# Substitutions in a nanobody designed against a tRNA methyltransferase

The target was tRNA (Cmo5U34)-methyltransferase from Eubacteriales.

Target sequence: MKDNASSYNSSIYDENITSVLPYYTEFHAQVIDVVRVLAMEKEEPIRWLDTGCGTGTLALRALDVIPNVSFMLCDPSEGMLEVAKEKLSGKNVSFNVAASDQLSYENEFDIVTAIQSHHYYDIPTRELAVKKCYNALKEGGIFMTFENIRMSTEESDAMALNRWGQFLLEHGWSPEGVKNHQARRGVEMFPITIEQHLEMLKNAGFKSVNLLWTSYMQAGFWTVK

Starting nanobody, numbered sequentially rather than by an antibody scheme: DVQLVESGGGVVQPGGSLRLSCVASGYPVSIFDIGWYRQAPGKEREKVAHILIEGSTSYADSAKGRFTISRDESKNTVYLQMNSLRPEDTAAYYCRALTDDGSLDYWGQGTLVTVSS

Predicted starting complex, target first:
């Protein structure tokens, strides 16, 4: 009987996931590229916390190209971590069932990431989650986050949603699926503007707050403690 | 909401075969990690097989060598081919669709498989 583990195929993964999130694989690529540059300068393993890790795809991709990394993966869902443990079997990865706002790490990590996870919080909880991520970093450490965003006016936001909806229809979604997915905003997802993100990150205490990426309804940020 | 509809269950003799289908609606099936689970009377629900977004598969020890999970994107369907069925395979079978970031996590209503002479 064969081992039930099989090789991960990142190109098939990339093709499939971009039908939901245009440029989603670029979110991971941008994050990994930043960390790769830092890893060139360090002799010690990069200590990396990924909070809201889902099924662990960022860690899997990162370990493929940055060999000297020690991951801590956090997610409040045991079901997500069950899948992540399968995908990352045999890798230098630890797991903890926790939400970002419940973390208690202090000055421990070189890198903290929250990819597509904090836009489910209301504003006070998101502020707390960001502060917990800040606290978890060593001095000079880097926090990177990608989130669903809203545009600066109601009119521009509606235009952006229509643009995104058309993309989804062209990638195999039904009109009902698009409508249902977008209706989660204000109910399950609470996007804020890029300007609000930049201010929230600055207020958390980061010395440097930068825009890393934008596409459709998504933005990525990188910050330095 | 995403709707997952299982079918293909039924009554079969030991050593027989069945193919279960899980049809997804509203979303492309390829955006999900899809699992088949089963629950026998009086027992806890257990994982049987799993196919990830990128296509890799895994199986519970009880299913290895007898069951095959596969995906057909053109029909928006995930299959579980069950061969060499045994009485202990009798259960309600459920599919579960889970997106990578956990934003969507859905269960089907189930299809009943009975293996008896």
């Amino acid at each position: 009987m064969k081992d039930n583990a099989s090789s991960y195929n990142s190109s098939i993964y990339d093709e499939n996931i971009t039908s939901v999130l245009p440029y989603y694989t670029e979110f991971h690529a941008q994050v990994i590229d930043v960390v790769r540059v830092l890893a060139m300068e360090k002799e010690e393993p990069i200590r990396w916390l990924d909070t809201g890790c889902g099924t662990g795809t960022l860690a899997l991709r990162a370990l493929d190209v940055i060999p000297n990394v020690s991951f801590m993966l956090c997610d409040p869902s045991e079901g997500m971590l069950e899948v992540a443990k399968e995908k990352l079997s045999g890798k230098n990865v630890s797991f903890n069932v926790a939400a970002s706002d419940q973390l208690s790490y202090e000055n421990e990590f070189d890198i903290v990431t929250a990819i597509q996870s904090h836009h489910y919080y209301d504003i006070p909880t998101r502020e707390l989650a960001v502060k917990k991520c800040y606290n978890a970093l060593k001095e000079g450490g880097i926090f990177m986050t990608f989130e669903n965003i809203r545009m600066s006016t109601e009119e521009s936001d509606a235009m952006a949603l229509n643009r995104w909806g058309q993309f989804l229809l062209e990638h195999g979604w039904s009109p009902e699926g698009v409508k249902n997915h977008q209706a989660r905003r204000g109910v399950e997802m609470f996007p804020i503007t890029i300007e609000q993100h930049l201010e929230m990150l600055k207020n958390a205490g980061f010395k440097s707050v930068n825009l890393l990426w934008t596409s459709y309804m998504q933005a990525g940020f990188w910050t330095v403690k | 909401d995403v709707q997952l509809v299982e079918s293909g269950g039924g009554v079969v003799q030991p050593g027989g075969s069945l193919r279960l289908s899980c049809v997804a609606s509203g979303y492309p099936v390829s955006i999900f990690d899809i699992g088949w689970y089963r629950q026998a009377p009086g027992k806890e629900r257990e994982k049987v097989a799993h196919i990830l977004i990128e296509g890799s598969t895994s199986y519970a020890d009880s299913a290895k060598g007898r069951f095959t999970i596969s995906r057909d994107e053109s029909k928006n369907t995930v299959y579980l081919q069950m061969n060499s069925l045994r009485p202990e395979d009798t259960a309600a079978y459920y599919c579960r669709a889970l997106t990578d970031d956990g934003s969507l996590d859905y269960w089907g209503q189930g299809t009943l498989v009975t293996v008896s002479s």

All structures and binding outcomes here are computational predictions, and none came from an experiment.

## p.Leu52Phe

Variant p.Leu52Phe showed a predicted gain in affinity over the starting design, which served as the first reference. In CDR2, Leu52 had rested against Lys87 on a target helix, and Phe52 reached both Lys87 and its neighbour Glu86. The pose shifted, and binder Asp33 formed a salt bridge with target Lys87, although binder Ile53 lost contact with target Tyr13 and a hydrogen bond to Asn16. The broad ring may have covered the aliphatic stems of the two charged residues better than leucine did. This variant became the reference.

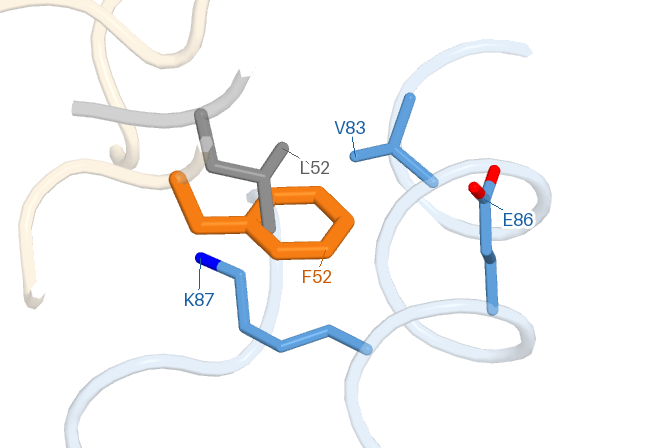
The p.Leu52Phe site beside target Val83, Glu86 and Lys87, with the old side chain gray, the new one orange and target residues blue. Dashes in these pictures mark polar contacts in a single prediction; only those that persist from model to model count as bonds in the text.

## p.Gly26Gln

In modelled binding, the p.Gly26Gln variant was improved. Gly26 in CDR1 had only grazed the target. Gln26 made a backbone-to-backbone hydrogen bond with target Ser174, lay against Glu176, and hydrogen-bonded to Glu176 and Asn180, while binder Asp1 gave up its own bond to Asn180. A long amide side chain plausibly suited this polar junction of loop and helix. The substitution was carried forward.

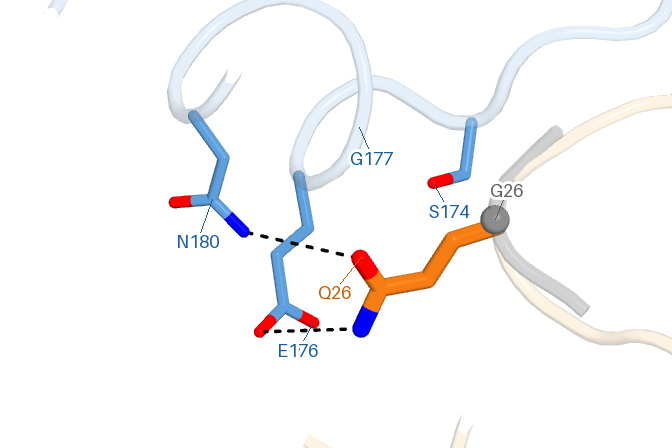
The p.Gly26Gln site with target Ser174, Glu176, Gly177 and Asn180.

## p.Tyr27Leu, p.Ser30Arg, p.Ile34Val and p.Thr99Leu

With p.Tyr27Leu, p.Ser30Arg, p.Ile34Val and p.Thr99Leu applied together, binding was predicted to be enhanced. In CDR1, Leu27 kept the tyrosine's contact with target Trp173 but not with Gly177. Ser30 had hydrogen-bonded to the backbone of target Ile17, whereas Arg30 lay against Asn16 and bonded to Ser19. Binder residue 34 had no stable contact before or after. In CDR3, Thr99 had only brushed target Thr55 and Met80, but Leu99 packed against Leu21 and Tyr24.

The pose shifted, bringing binder Pro28 onto target Val20 and restoring the interactions of binder Ile53 with Tyr13 and Asn16, though binder Gln26 lost some hydrogen bonding. Hydrophobic burial at position 99 may have helped, but no single substitution could be credited. All four entered the reference.

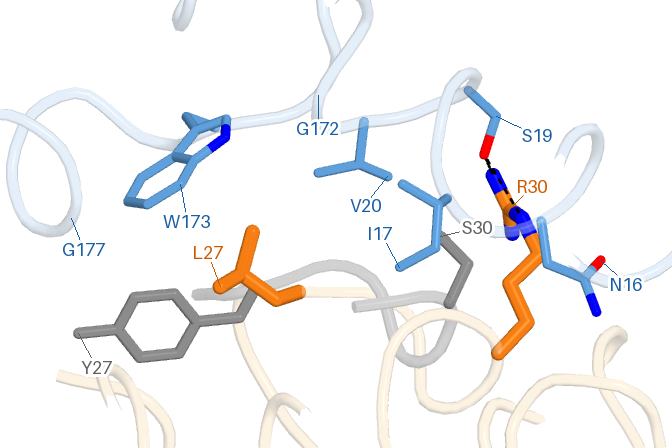
The p.Tyr27Leu and p.Ser30Arg sites with target Asn16, Ile17, Ser19, Trp173 and Gly177.

## p.Gln26Gly, p.Ile31Val, p.Glu54Asp and p.Leu99Asp

In terms of predicted binding, the combination of p.Gln26Gly, p.Ile31Val, p.Glu54Asp and p.Leu99Asp was a step backward from the reference. In CDR1, Gly26 lost the glutamine's hydrogen bond to target Ser174, while Val31 retained packing against Ile17 and Val20. In CDR2, Asp54 stayed on target Tyr8 and Tyr13 but exchanged Ile12 for Asn9, bonding to its backbone. In CDR3, Asp99 left target Leu21 and Tyr24, and binder Asp101 also lost its hold on Tyr24. A carboxylate probably suited that hydrophobic patch poorly, although its effect was not isolated. None of the four was kept.

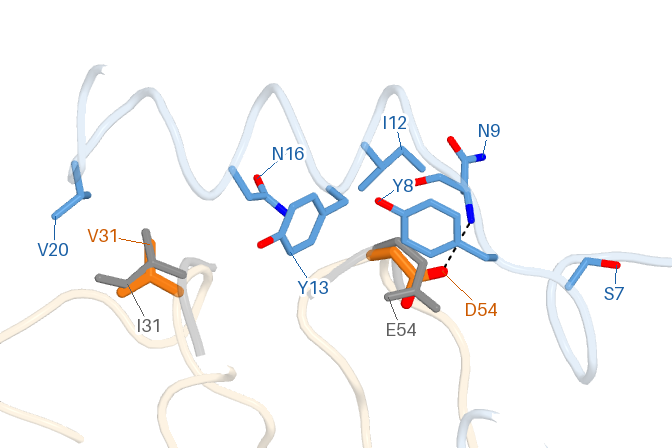
The p.Glu54Asp and p.Ile31Val sites with target Tyr8, Asn9, Ile12, Tyr13 and Val20.

## p.Leu99Tyr

Per the model, binding after p.Leu99Tyr moved sharply downward from the reference. The CDR3 tyrosine gave up the leucine's packing against target Leu21 and Tyr24, lying instead against Ile17 and Val20 and hydrogen-bonding to the Ile17 backbone. Binder Pro28 and Ile31 lost their contacts with Val20 and Ile17, respectively. The ring may have been too large for the leucine's site and intruded on surface already used by CDR1. Leu99 was retained.

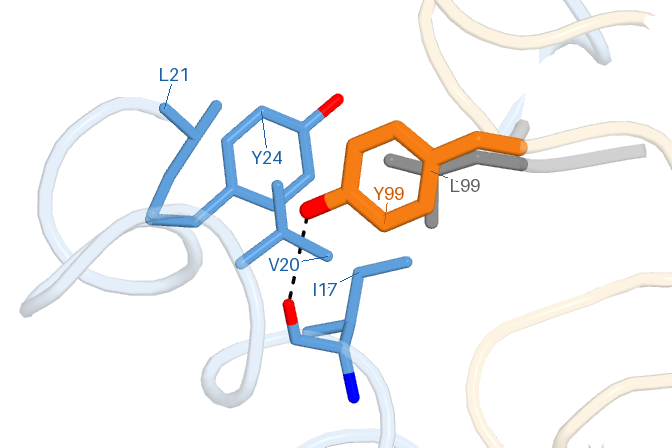
The p.Leu99Tyr site with target Ile17, Val20, Leu21 and Tyr24.

## p.Ser103Phe

The sequence containing p.Ser103Phe was predicted to bind more loosely than the reference. Ser103 in CDR3 had made a backbone hydrogen bond to target Arg184. Phe103 lost it and instead packed against target Tyr120, His181 and Met189. Fitting the ring may have drawn the backbone away from the arginine, at a cost the added packing did not repay. The reference was unchanged.

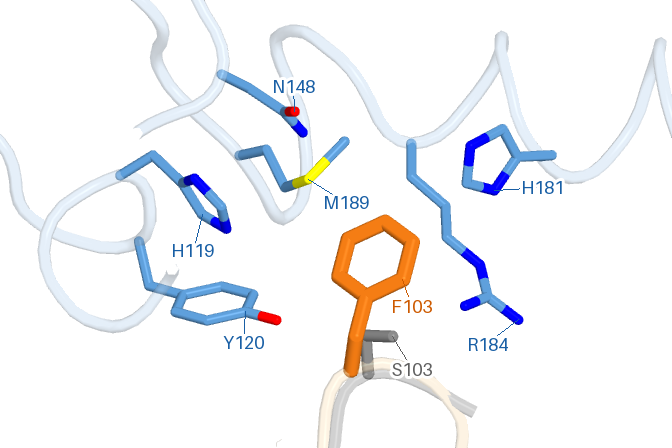
The p.Ser103Phe site with target Tyr120, His181, Arg184 and Met189.

## p.Ile31Val

Variant p.Ile31Val, evaluated on its own against the target, showed a large loss in computed affinity. Ile31 in CDR1 had spanned target Ile17 and Val20, but the shorter valine reached only Val20. Nearby, binder Asp33 lost its hydrogen bond to target Thr55 and its salt bridge with Lys87. The extra carbon of isoleucine may therefore have helped seat CDR1. Context apparently mattered, since Val31 had kept both contacts in the earlier combined variant, which fared less badly. Ile31 stayed.

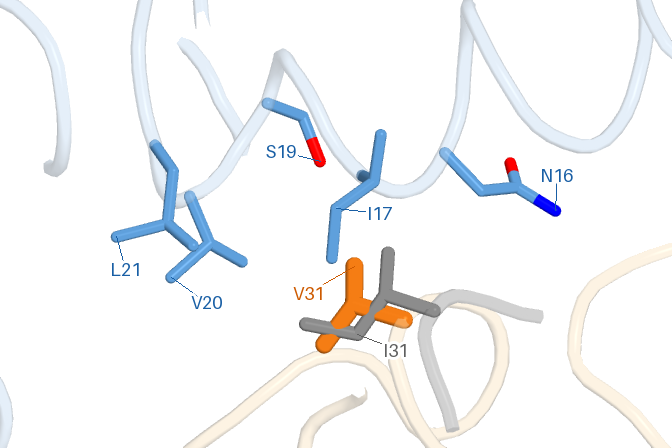
The p.Ile31Val site with target Asn16, Ile17, Ser19, Val20 and Leu21.

## p.Phe52Ser

In modelled binding, the p.Phe52Ser variant was impaired relative to the reference. Phe52 in CDR2 had leaned on target Lys87, whereas serine found no lasting partner. Binder Asp33 again lost its links to target Thr55 and Lys87, and framework Lys47 no longer packed against target Glu86. Together with the leucine result, this suggested that a large hydrophobic face here supported the neighbouring polar interactions. Phe52 was kept.

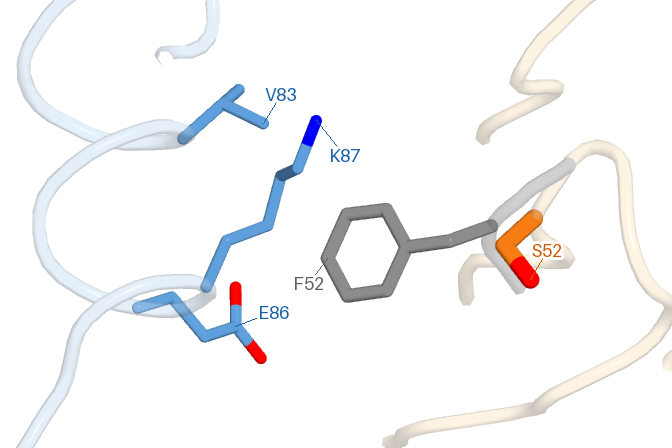
The p.Phe52Ser site with target Val83, Glu86 and Lys87.

## p.Asp100Asn

With p.Asp100Asn applied, expected binding was greatly reduced. Asp100 in CDR3 had hydrogen-bonded to target Tyr13, Tyr24 and Thr57, with further backbone bonds to Thr55. Asn100 preserved the bonds to Tyr13 and Thr55 but lost those to Tyr24 and Thr57. Asparagine is nearly the same size, but it is neutral and replaces an acceptor oxygen with a donor group. The clustered target hydroxyls thus appeared to favor a carboxylate. The substitution was discarded.

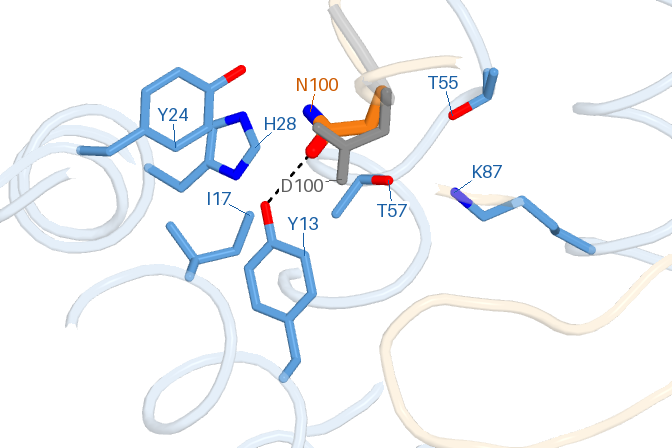
The p.Asp100Asn site with target Tyr13, Tyr24, Thr55 and Thr57.

## p.Asp100Tyr

In terms of predicted binding, p.Asp100Tyr was a long step backward from the reference. The aspartate's entire hydrogen-bond network disappeared, and in a shifted pose Tyr100 lay against target Ile17, Val20 and Leu21. Binder Ile31, Pro28 and Leu99 lost their respective contacts with those residues. Much as at position 99, the ring seemed to compete with the binder's existing packing. Asp100 remained.

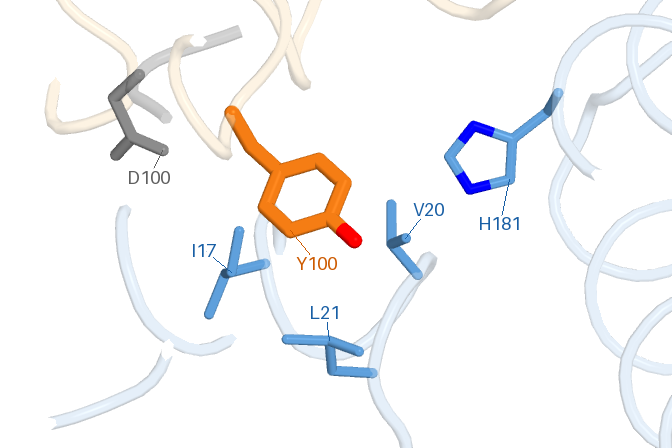
The p.Asp100Tyr site, with the old binder laid onto the new pose, near target Ile17, Val20, Leu21 and His181.

## p.Leu99Ile

Per the model, binding after p.Leu99Ile fell far below that of the reference. Ile99 lost the packing against target Leu21 and Tyr24 and only skimmed Val20, Thr55 and Met80. The adjacent binder Asp100 also lost its hydrogen bond to Tyr24. Because the two isomers share size and hydrophobic character, shape was the likely cause: isoleucine branches closer to the backbone, and may have fitted the site poorly. Leucine was again retained.

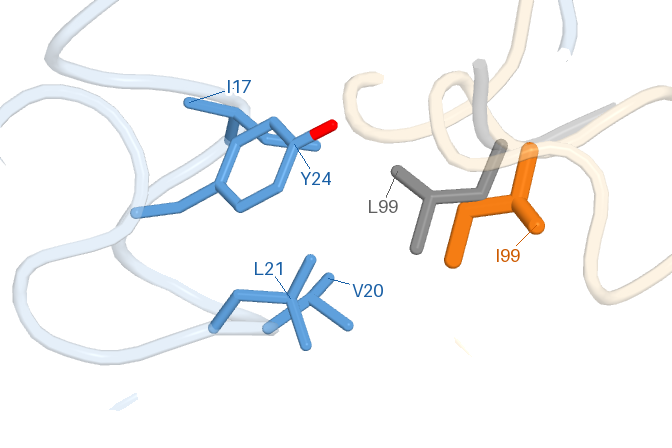
The p.Leu99Ile site with target Ile17, Val20, Leu21 and Tyr24.

## p.Asp33Tyr

The sequence containing p.Asp33Tyr was computed to bind far more loosely than the reference. Asp33 in CDR1 had linked a target loop and helix through its hydrogen bond to Thr55 and salt bridge with Lys87. Tyr33 replaced both with packing against target Val83, and binder Pro28, Ile31 and Leu98 each lost a contact. A bulky neutral ring presumably could not stand in for a compact charge facing the lysine. The variant was dropped.

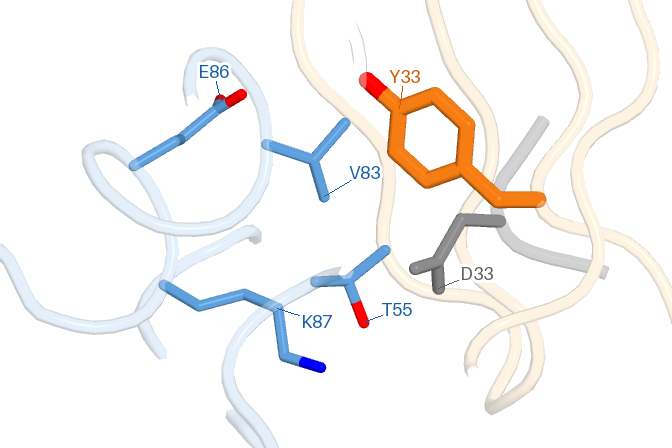
The p.Asp33Tyr site with target Thr55, Val83, Glu86 and Lys87.

## p.Leu27Glu, p.Pro28Val, p.Asp33Gln and p.Ser56Tyr

The variant combining p.Leu27Glu, p.Pro28Val, p.Asp33Gln and p.Ser56Tyr showed a large predicted loss in affinity. In the reference, CDR1 residues Leu27 and Pro28 had rested on target Trp173 and Val20, and Asp33 had engaged Thr55 and Lys87. Ser56 in CDR2 had scarcely reached target Asn4. The variant could not be placed reliably on the target, so no new contacts were available to explain or apportion the loss. None of the substitutions was adopted.

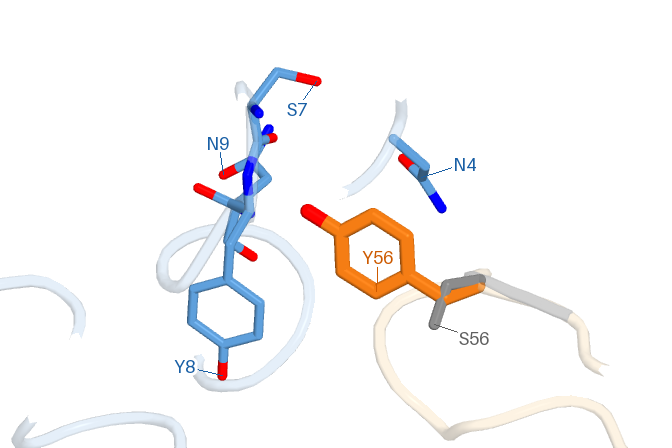
The p.Ser56Tyr site, with the variant laid onto the reference pose, near target Asn4, Ser7, Tyr8 and Asn9.

## p.Ile53Gln

In modelled binding, the p.Ile53Gln variant was weaker than the reference. Ile53 in CDR2 had packed against target Tyr13 and Ile17 and made a backbone hydrogen bond to Asn16. Gln53 met target Thr18 instead, the pose moved, and binder Arg30 parted from Asn16 and Ser19. A flexible polar side chain probably matched this hydrophobic helical surface less well. Ile53 was kept.

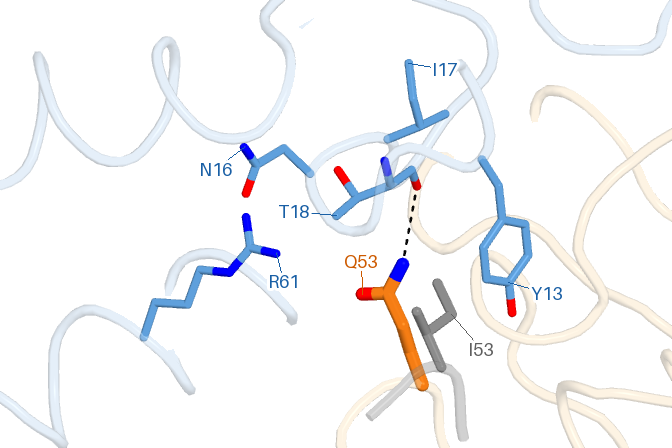
The p.Ile53Gln site with target Tyr13, Asn16, Ile17 and Thr18.

## Final design and interface preferences

The best design carried p.Gly26Gln, p.Tyr27Leu, p.Ser30Arg, p.Ile34Val, p.Leu52Phe and p.Thr99Leu. Its predicted binding was far better than that of the starting nanobody, and its interface was modelled with moderate confidence.

Final sequence: DVQLVESGGGVVQPGGSLRLSCVASQLPVRIFDVGWYRQAPGKEREKVAHIFIEGSTSYADSAKGRFTISRDESKNTVYLQMNSLRPEDTAAYYCRALLDDGSLDYWGQGTLVTVSS

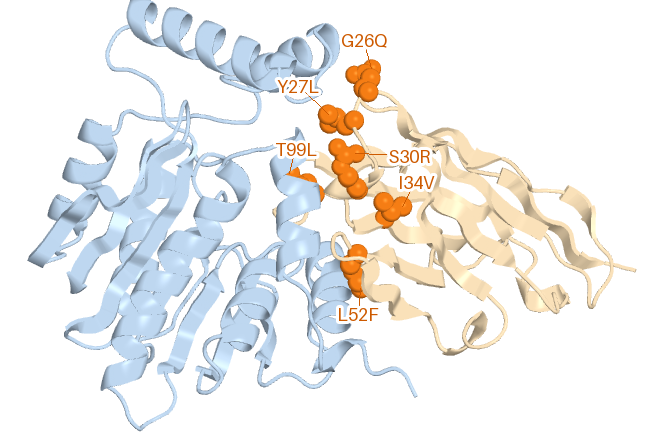
The final complex, with the target pale blue, the binder pale orange and side chains that differ from the start as orange spheres.

The predictions favored two aspartates on the binder: Asp100 among the hydroxyls of target Tyr13, Tyr24 and Thr57, and Asp33 between target Thr55 and Lys87. They also favored closely fitted aliphatic side chains, with binder Leu99 on target Leu21 and Tyr24, Ile31 on target Ile17 and Val20, and Ile53 on target Tyr13 and Ile17. Elsewhere on the binder, they preferred aromatic Phe52 against target Lys87, polar Gln26 near target Ser174, and small Ser103 beside target Arg184.

The predictions disfavored neutral replacements for either aspartate, aromatic rings at binder positions 33, 99, 100 and 103, and polar residues at 52 and 53. Even conservative changes, such as shortening Ile31 or moving the branch point of Leu99, carried large predicted costs.